Student: Which surface of the target, a Chitinophagaceae outer membrane protein with a beta-barrel domain, does this nanobody cover?

The target sequence is: MKSVFLLSFFTLSVTLSYGQKESEPPIAELGAAINKGLKDGSFSYGPNLGIEFTPIDEWLEIEMDLTPLTDGHSTEWTFDVLFKKPFTLSEKFEFMAGIGPEFSYSKADNTTIGLEIAGDFMYWPFKTKKWGLYLEPDYDIDFAKGNNQSIGLSGGVLIPFR

The starting nanobody is: QVQLVESGGGLVQAGGSLRLSCAASRSVRTIFYMGWYRQAPGKQRELVADISIDGIINYADSVKGRFTIARDNAKNTAYLQMNSLKPEDTAVYYCNAESGRYEVLDLWGQGTQVTVSS

Co-folded model of the target and the binder:
């Protein structure tokens, strides 16, 4: 009796564990961004759309963002891939430090490549984590534009989905 | 996958001690919350003690001062040291864990019987 129940429990536990995901769900990012060129003082703004994955819990988050930025006359489309190290500050707050390539397209400059360094502050008001908020200051260098530097800030909502 | 494995239950005389252990499997998911509940025959399941990943502890009034919960985050294991046991502590003790950072899974062990004889 006990051996059969122990074996059945072990089998059921393995089955239940197999049916659960090993990684965290992806997170959608929906928000807005502003950007300021440090040399020319240019200012641009636009929506920020992103998705974030957790390949290695507590060690690696990968974020991909698409951010069309406009100054009211022309639009520069940016796409970046950030490799981020998460730091759990509390049950509700996370900070992540990230770095990665940034690809920019505009009619004037065509496709250019650069580097982005970002901090990412996340707030999760609910224990269920049904949505959260992010605020992401960043620093960018566009190598093809004479190493043009800019700073930015994005923010919005986080929505885990599966 | 997170699995909860309980041990340490049994029969003990009043005034004695038992130590319950609950090991959660190592996983890629963070376990934010571990705790113990108990259910005596004919009664509702009640919280005994819980502990967060930050070390915040909560005890039921009926066990405060007699029970101690601790957690080893590196091993994903919670311990419940039960001292000065009383017959009214007799119940099935269940381990509970909340795992996951962005999708919370509420997990329960199968329970271990604790019987305190007078």
């Amino acid at each position: 009796m006990k051996s059969v129940f122990l074996l059945s429990f072990f089998t059921l536990s393995v089955t239940l564990s197999y049916g659960q995901k090993e990684s965290e769900p992806p997170i959608a990012e929906l928000g807005a961004a502003i950007n300021k060129g440090l040399k020319d003082g240019s200012f641009s703004y636009g929506p920020n759309l992103g998705i974030e994955f957790t390949p290695i819990d507590e060690w690696l988050e990968i974020e991909m963002d698409l951010t069309p930025l406009t100054d009211g006359h022309s639009t520069e489309w940016t796409f970046d891939v950030l490799f981020k190290k998460p730091f759990t500050l509390s049950e509700k707050f996370e900070f992540m430090a990230g770095i990665g390539p940034e690809f920019s397209y505009s009619k004037a400059d065509n496709t250019t490549i650069g580097l982005e360094i970002a901090g990412d502050f996340m707030y999760w008001p609910f224990k269920t984590k049904k949505w959260g908020l992010y605020l992401e200051p960043d620093y960018d260098i566009d190598f093809a534009k004479g190493n043009n530097q800019s700073i930015g800030l994005s923010g919005g909502v986080l929505i885990p989905f599966r | 996958q997170v699995q909860l494995v309980e041990s340490g239950g049994g029969l003990v005389q009043a005034g004695g001690s038992l130590r319950l252990s609950c090991a959660a499997s190592r996983s890629v998911r963070t376990i934010f919350y571990m705790g113990w509940y108990r259910q005596a025959p004919g009664k509702q399941r009640e919280l005994v003690a819980d502990i967060s990943i930050d070390g915040i502890i909560n005890y039921a009034d009926s066990v405060k001062g007699r029970f101690t919960i601790a957690r080893d985050n590196a091993k994903n294991t919670a311990y419940l040291q039960m001292n000065s046991l009383k017959p009214e502590d007799t119940a099935v003790y269940y381990c509970n864990a909340e795992s996951g950072r962005y999708e919370v899974l509420d997990l329960w062990g199968q329970g271990t019987q604790v019987t305190v004889s007078s």

Tutor: It covers loops rich in charged residues, along with parts of the neighbouring strands. All structures and effects on binding here are computed, so they are plausible guesses rather than measurements. Numbering runs sequentially along each chain, and each variant is made from the reference, the best design so far.

Student: Is the V28L, G100R, Y102F variant a better binder than the starting design?

Tutor: No, it is predicted to be poorer, with no reliable pose. In the reference, CDR1's V28 rests against target E22, while in CDR3, G100 grazes target E24 and Y102 hydrogen-bonds to target E61 and E94. Phenylalanine lacks the hydroxyl for those bonds, although any of the three mutations could be responsible.

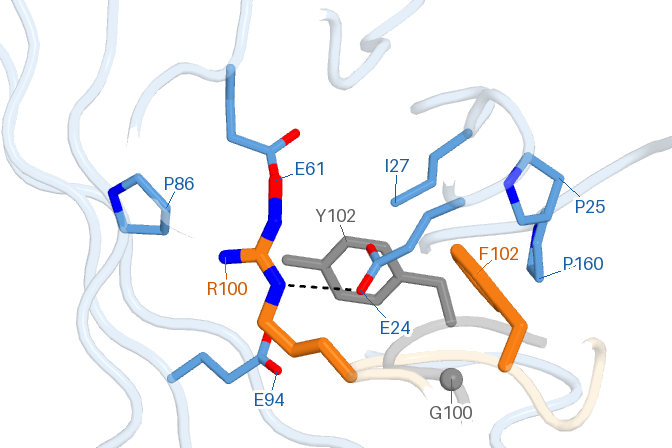
Y102F and G100R with target E24, E61 and E94; old side chains are gray, new ones orange and target residues blue. Only one of the repeated predictions is pictured each time, with dashes for its possible hydrogen bonds; the description keeps to bonds found in a majority of the models.

Student: Does F32Y, R101Q, L105F bind more tightly?

Tutor: No, predicted binding is far weaker, and the pose is uncertain. CDR3's R101 forms salt bridges with target D57, E58 and E94, which neutral glutamine cannot replace. That seems the likeliest cause, but binder F32, against target T88, and L105, without a steady partner, also change.

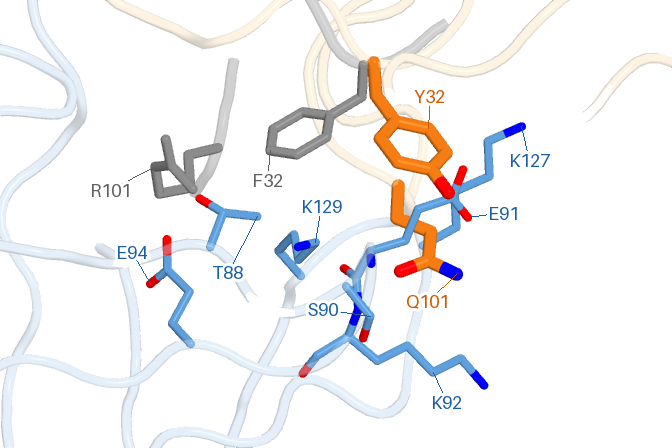
R101Q and F32Y, laid onto the reference pose, with target T88, E91 and E94.

Student: Is Y102K alone tighter or looser?

Tutor: Looser in the prediction, with no dependable placement. Besides making hydrogen bonds, the binder's tyrosine nestles against target P25, I27, W124 and P160. Lysine could complement the nearby glutamates, but its flexible chain probably substitutes poorly for a ring.

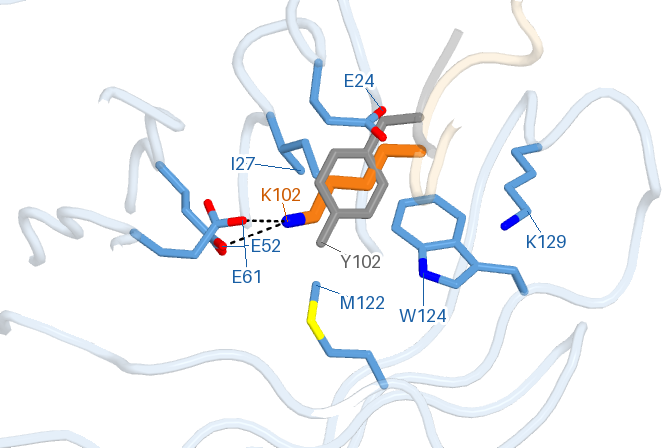
Y102K with target I27, E61 and W124.

Student: Does F32D with E103P make a better binder?

Tutor: No, a far poorer one is predicted, without a clear pose. CDR3's E103 lies against target P25 and pairs with target R162. Proline removes that charge and constrains the loop, while aspartate replaces the ring beside target T88. Either could hurt.

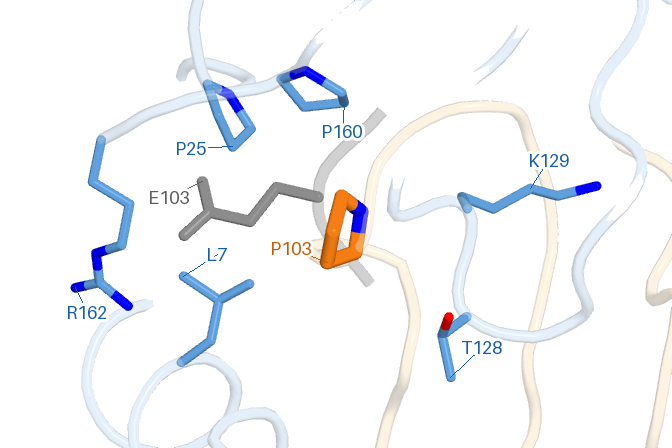
E103P with target P25 and R162.

Student: Does R29Y tighten binding?

Tutor: No, modelled binding is weaker. CDR1's R29 hydrogen-bonds to the backbone of target S23, though it sits near the similarly charged target R162. Without a trustworthy pose for the variant, the contacts leave the loss unexplained.

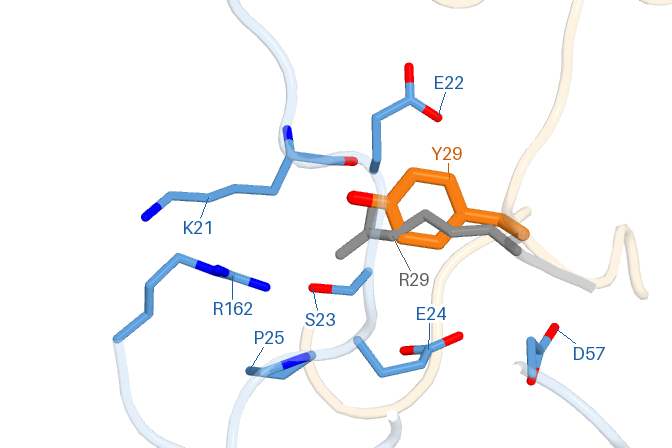
R29Y, laid onto the reference pose, with target S23 and R162.

Student: Is S52L, Y102F, L105E tighter or looser?

Tutor: It is expected to be looser, and its placement is unresolved. CDR2's S52, which only brushes target E91, gains bulk, binder position 102 again loses its hydroxyl, and E105 brings negative charge toward an acidic surface. Their effects cannot be separated.

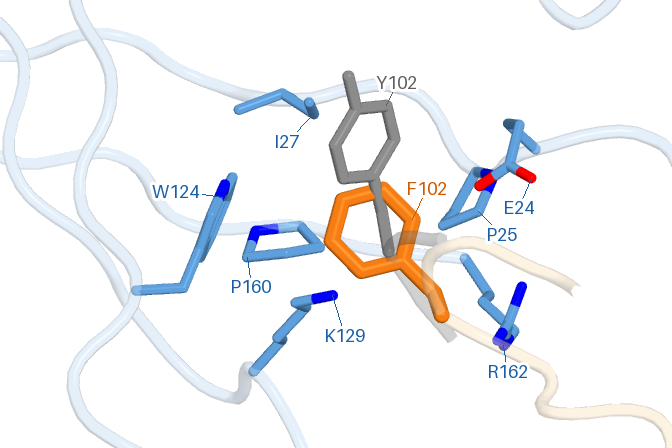
Y102F with target P25, I27 and W124.

Student: Is G100Y with E103D an improvement?

Tutor: No, predicted binding is far poorer, with no convincing pose. Tyrosine may crowd CDR3 where glycine passes target E24. Aspartate keeps the charge of binder E103 but is shorter, so it may struggle to reach target R162. The starting design remains the reference.

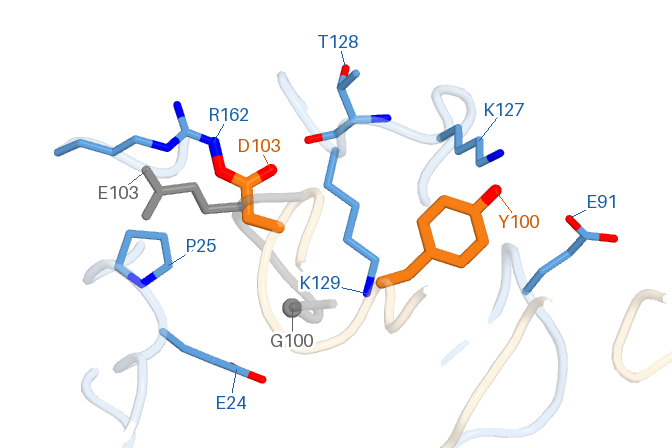
E103D and G100Y with target E24, P25 and R162.

Student: Does V104R bind more tightly?

Tutor: Yes, it is predicted to, and it becomes the reference. This CDR3 valine hardly reaches target K127 and K129, whereas arginine lies against K127, suggesting that packing outweighs their like charges. Binder E103 also gains a backbone hydrogen bond to target E24, although binder Y102 loses its bond to target E61.

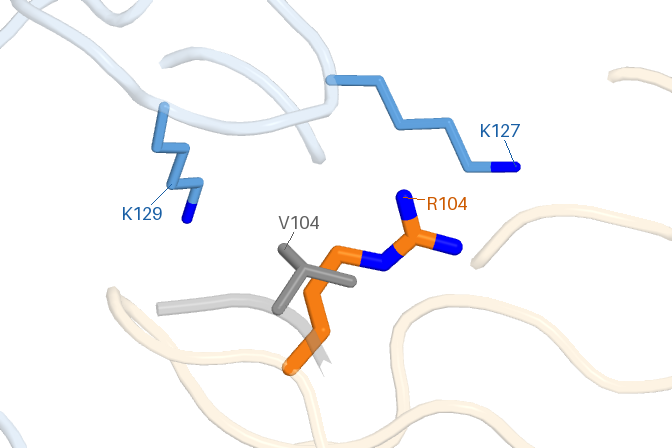
V104R with target K127 and K129.

Student: Is Y33R, Y102H, L105R tighter or looser than that?

Tutor: Tighter by prediction, and all three are carried forward. At CDR1 position 33, a hydrogen bond to target E91 becomes a salt bridge. Binder H102, a smaller polar ring, still touches target P25, I27 and W124 and bonds to target E94. Binder L105 rests on target E22 in the reference, and arginine adds hydrogen bonds to the target backbone at E22 and S23. This comparison cannot divide the credit.

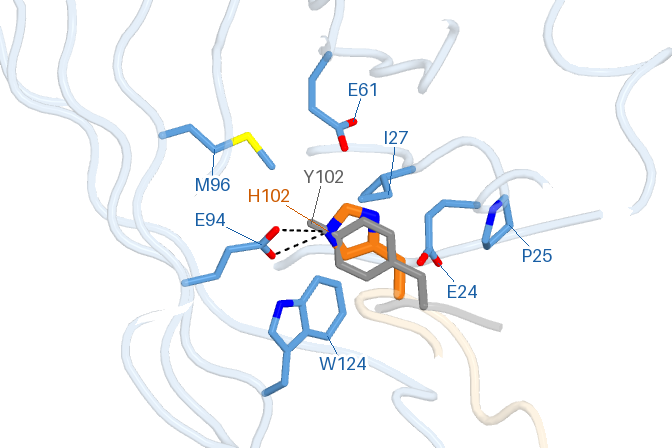
Y102H with target P25, I27, E94 and W124.

Student: Is H102Y, R104V, R105K a better binder?

Tutor: No, it is computed to be poorer. Tyrosine keeps the bond to target E94, but valine trades packing against target K127 and T128 for K129. Lysine loses the backbone bonds and only skims target E22. The changes at binder positions 104 and 105 are plausible causes, though neither is isolated.

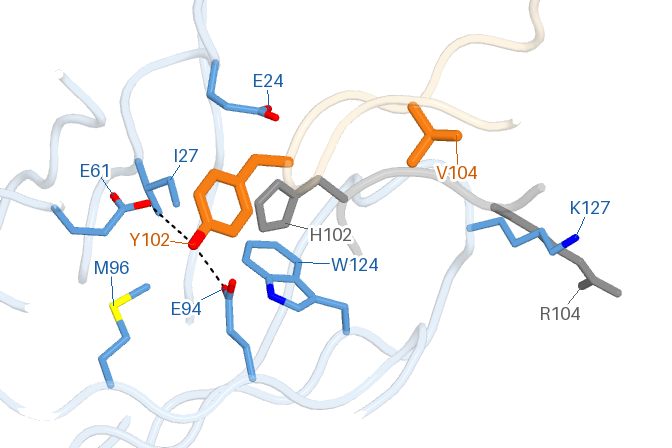
H102Y and R104V with target E94, W124 and K127.

Student: Does R29Y bind more tightly when made in the current reference?

Tutor: No, predicted binding is essentially unchanged, so R29 stays. Tyrosine keeps the hydrogen bond to target E22's backbone and replaces a salt bridge to target D57 with packing. The same mutation is unfavorable in the starting design, so its effect apparently depends on the surrounding interface.

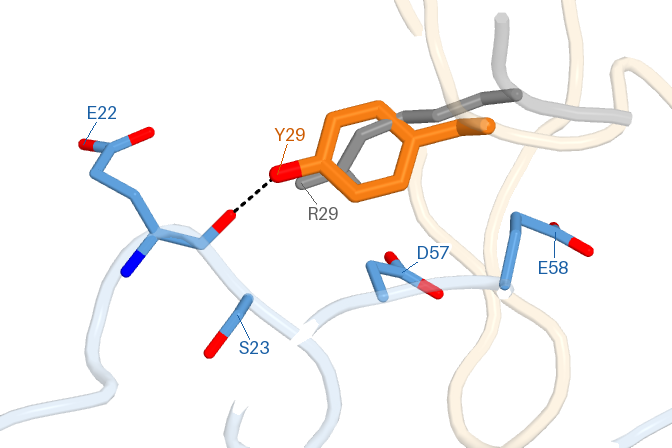
R29Y with target E22 and D57.

Student: Is T30A, D54S, G100A tighter or looser?

Tutor: Far looser in the prediction, with no settled pose. In the reference, binder T30 and G100 make backbone hydrogen bonds to target E58 and K129 respectively, and CDR2's D54 contacts target S90 and E91. Alanine can make backbone bonds too, but may disfavor a loop shape that glycine permits. The other two mutations may also contribute.

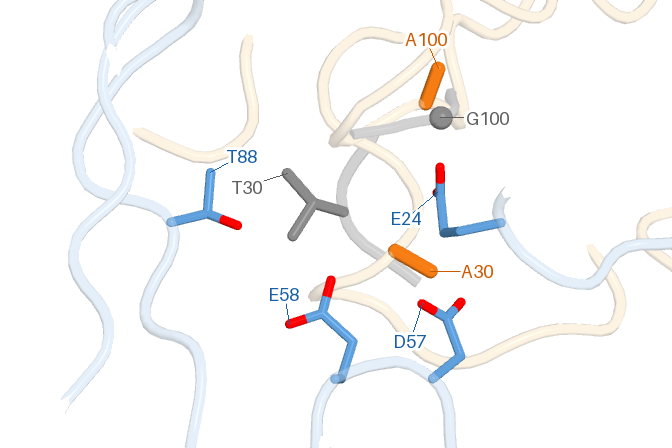
T30A and G100A with target E24, D57 and E58.

Student: Is F32L with R105K a better binder?

Tutor: Yes, it is predicted to be far better, and it becomes the reference. Binder L32 keeps contact with target E91 while leaving T88. Binder K105 exchanges backbone hydrogen bonds for a salt bridge to target E22, and binder R29 shifts from target D57 toward S23 and E24. The new charge pair may help, but K105 also appears without it in an earlier, poorer variant, so lysine alone cannot take the credit.

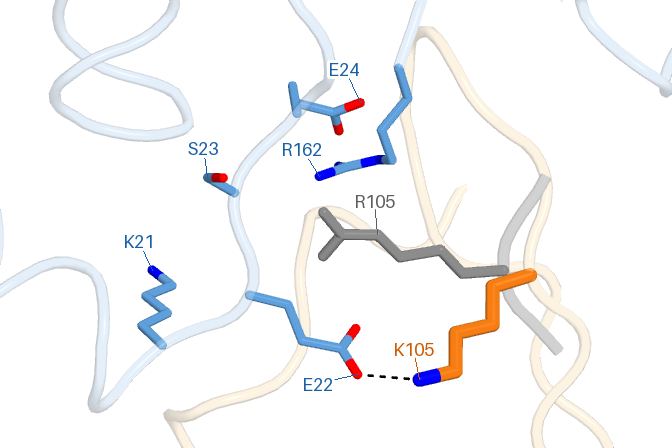
R105K with target E22, S23 and R162.

Student: Does the reversal R33Y bind more tightly?

Tutor: No, computed binding is far weaker, so R33 stays. Tyrosine still touches and hydrogen-bonds to target E91, but cannot form the salt bridge, and the contacts of binder R29 and T30 rearrange. This single mutation suggests that pairing with E91 is worth having a positive charge near target K127.

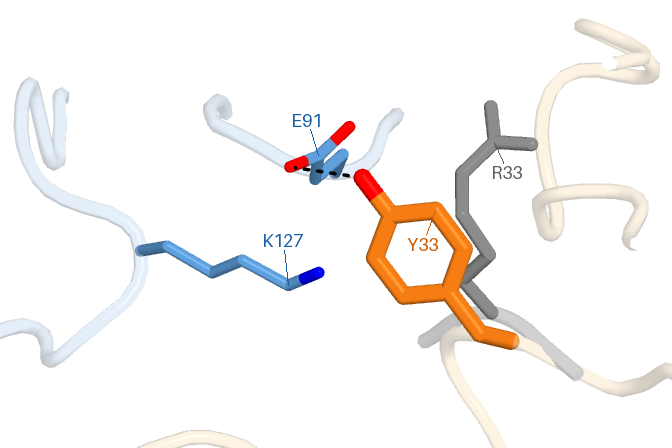
R33Y with target E91 and K127.

Student: Is D54E tighter or looser?

Tutor: Neither; predicted affinity is about that of the reference, which keeps D54. Both acids rest against target S90. Glutamate adds a hydrogen bond to target E91's backbone but also approaches its negative charge, and the two effects may cancel.

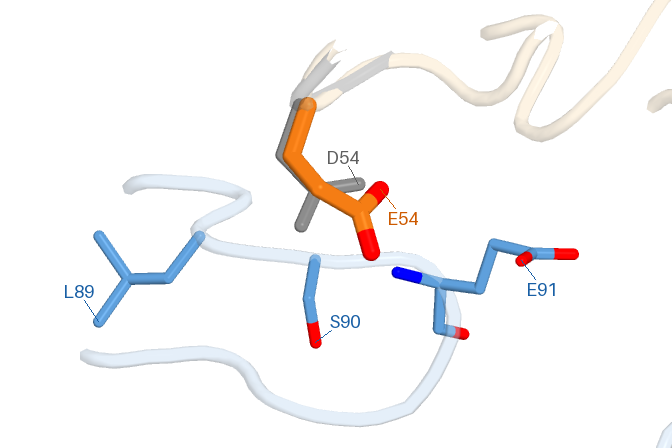
D54E with target S90 and E91.

Student: Which design is best overall?

Tutor: The one carrying F32L, Y33R, Y102H, V104R and L105K relative to the start. Its predicted binding is far better, and its interface is confidently modelled.

Its sequence is: QVQLVESGGGLVQAGGSLRLSCAASRSVRTILRMGWYRQAPGKQRELVADISIDGIINYADSVKGRFTIARDNAKNTAYLQMNSLKPEDTAVYYCNAESGRHERKDLWGQGTQVTVSS

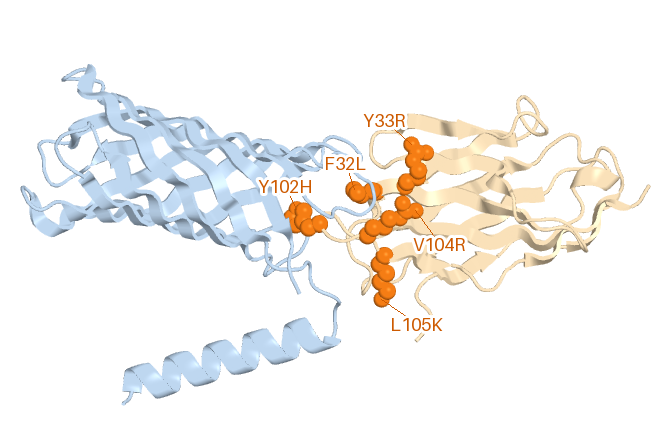
The whole final complex, with the target pale blue, the binder pale orange and side chains that differ from the start as orange spheres.

Student: What does this target want from a binder?

Tutor: The predictions favor positive side chains placed against its acidic residues: binder R33 at target E91, binder R101 among target D57, E61 and E94, and binder K105 at target E22, a lysine favored together with L32 in CDR1. At binder position 102 they favor a polar ring, histidine or tyrosine, that fits against target P25, I27 and W124 while bonding to E94. Binder E103 complements target R162, binder R104 reaches target K127, and binder T30 hydrogen-bonds to target D57 and E58.

Binder position 54 accepts either acid, while position 29 tolerates tyrosine in only one of two settings. The clearest things to avoid are tyrosine at 33 and lysine at 102. The predictions also disfavor variants that replace G100, R101 or E103, or put phenylalanine at 102, although those warnings all come from combined mutations.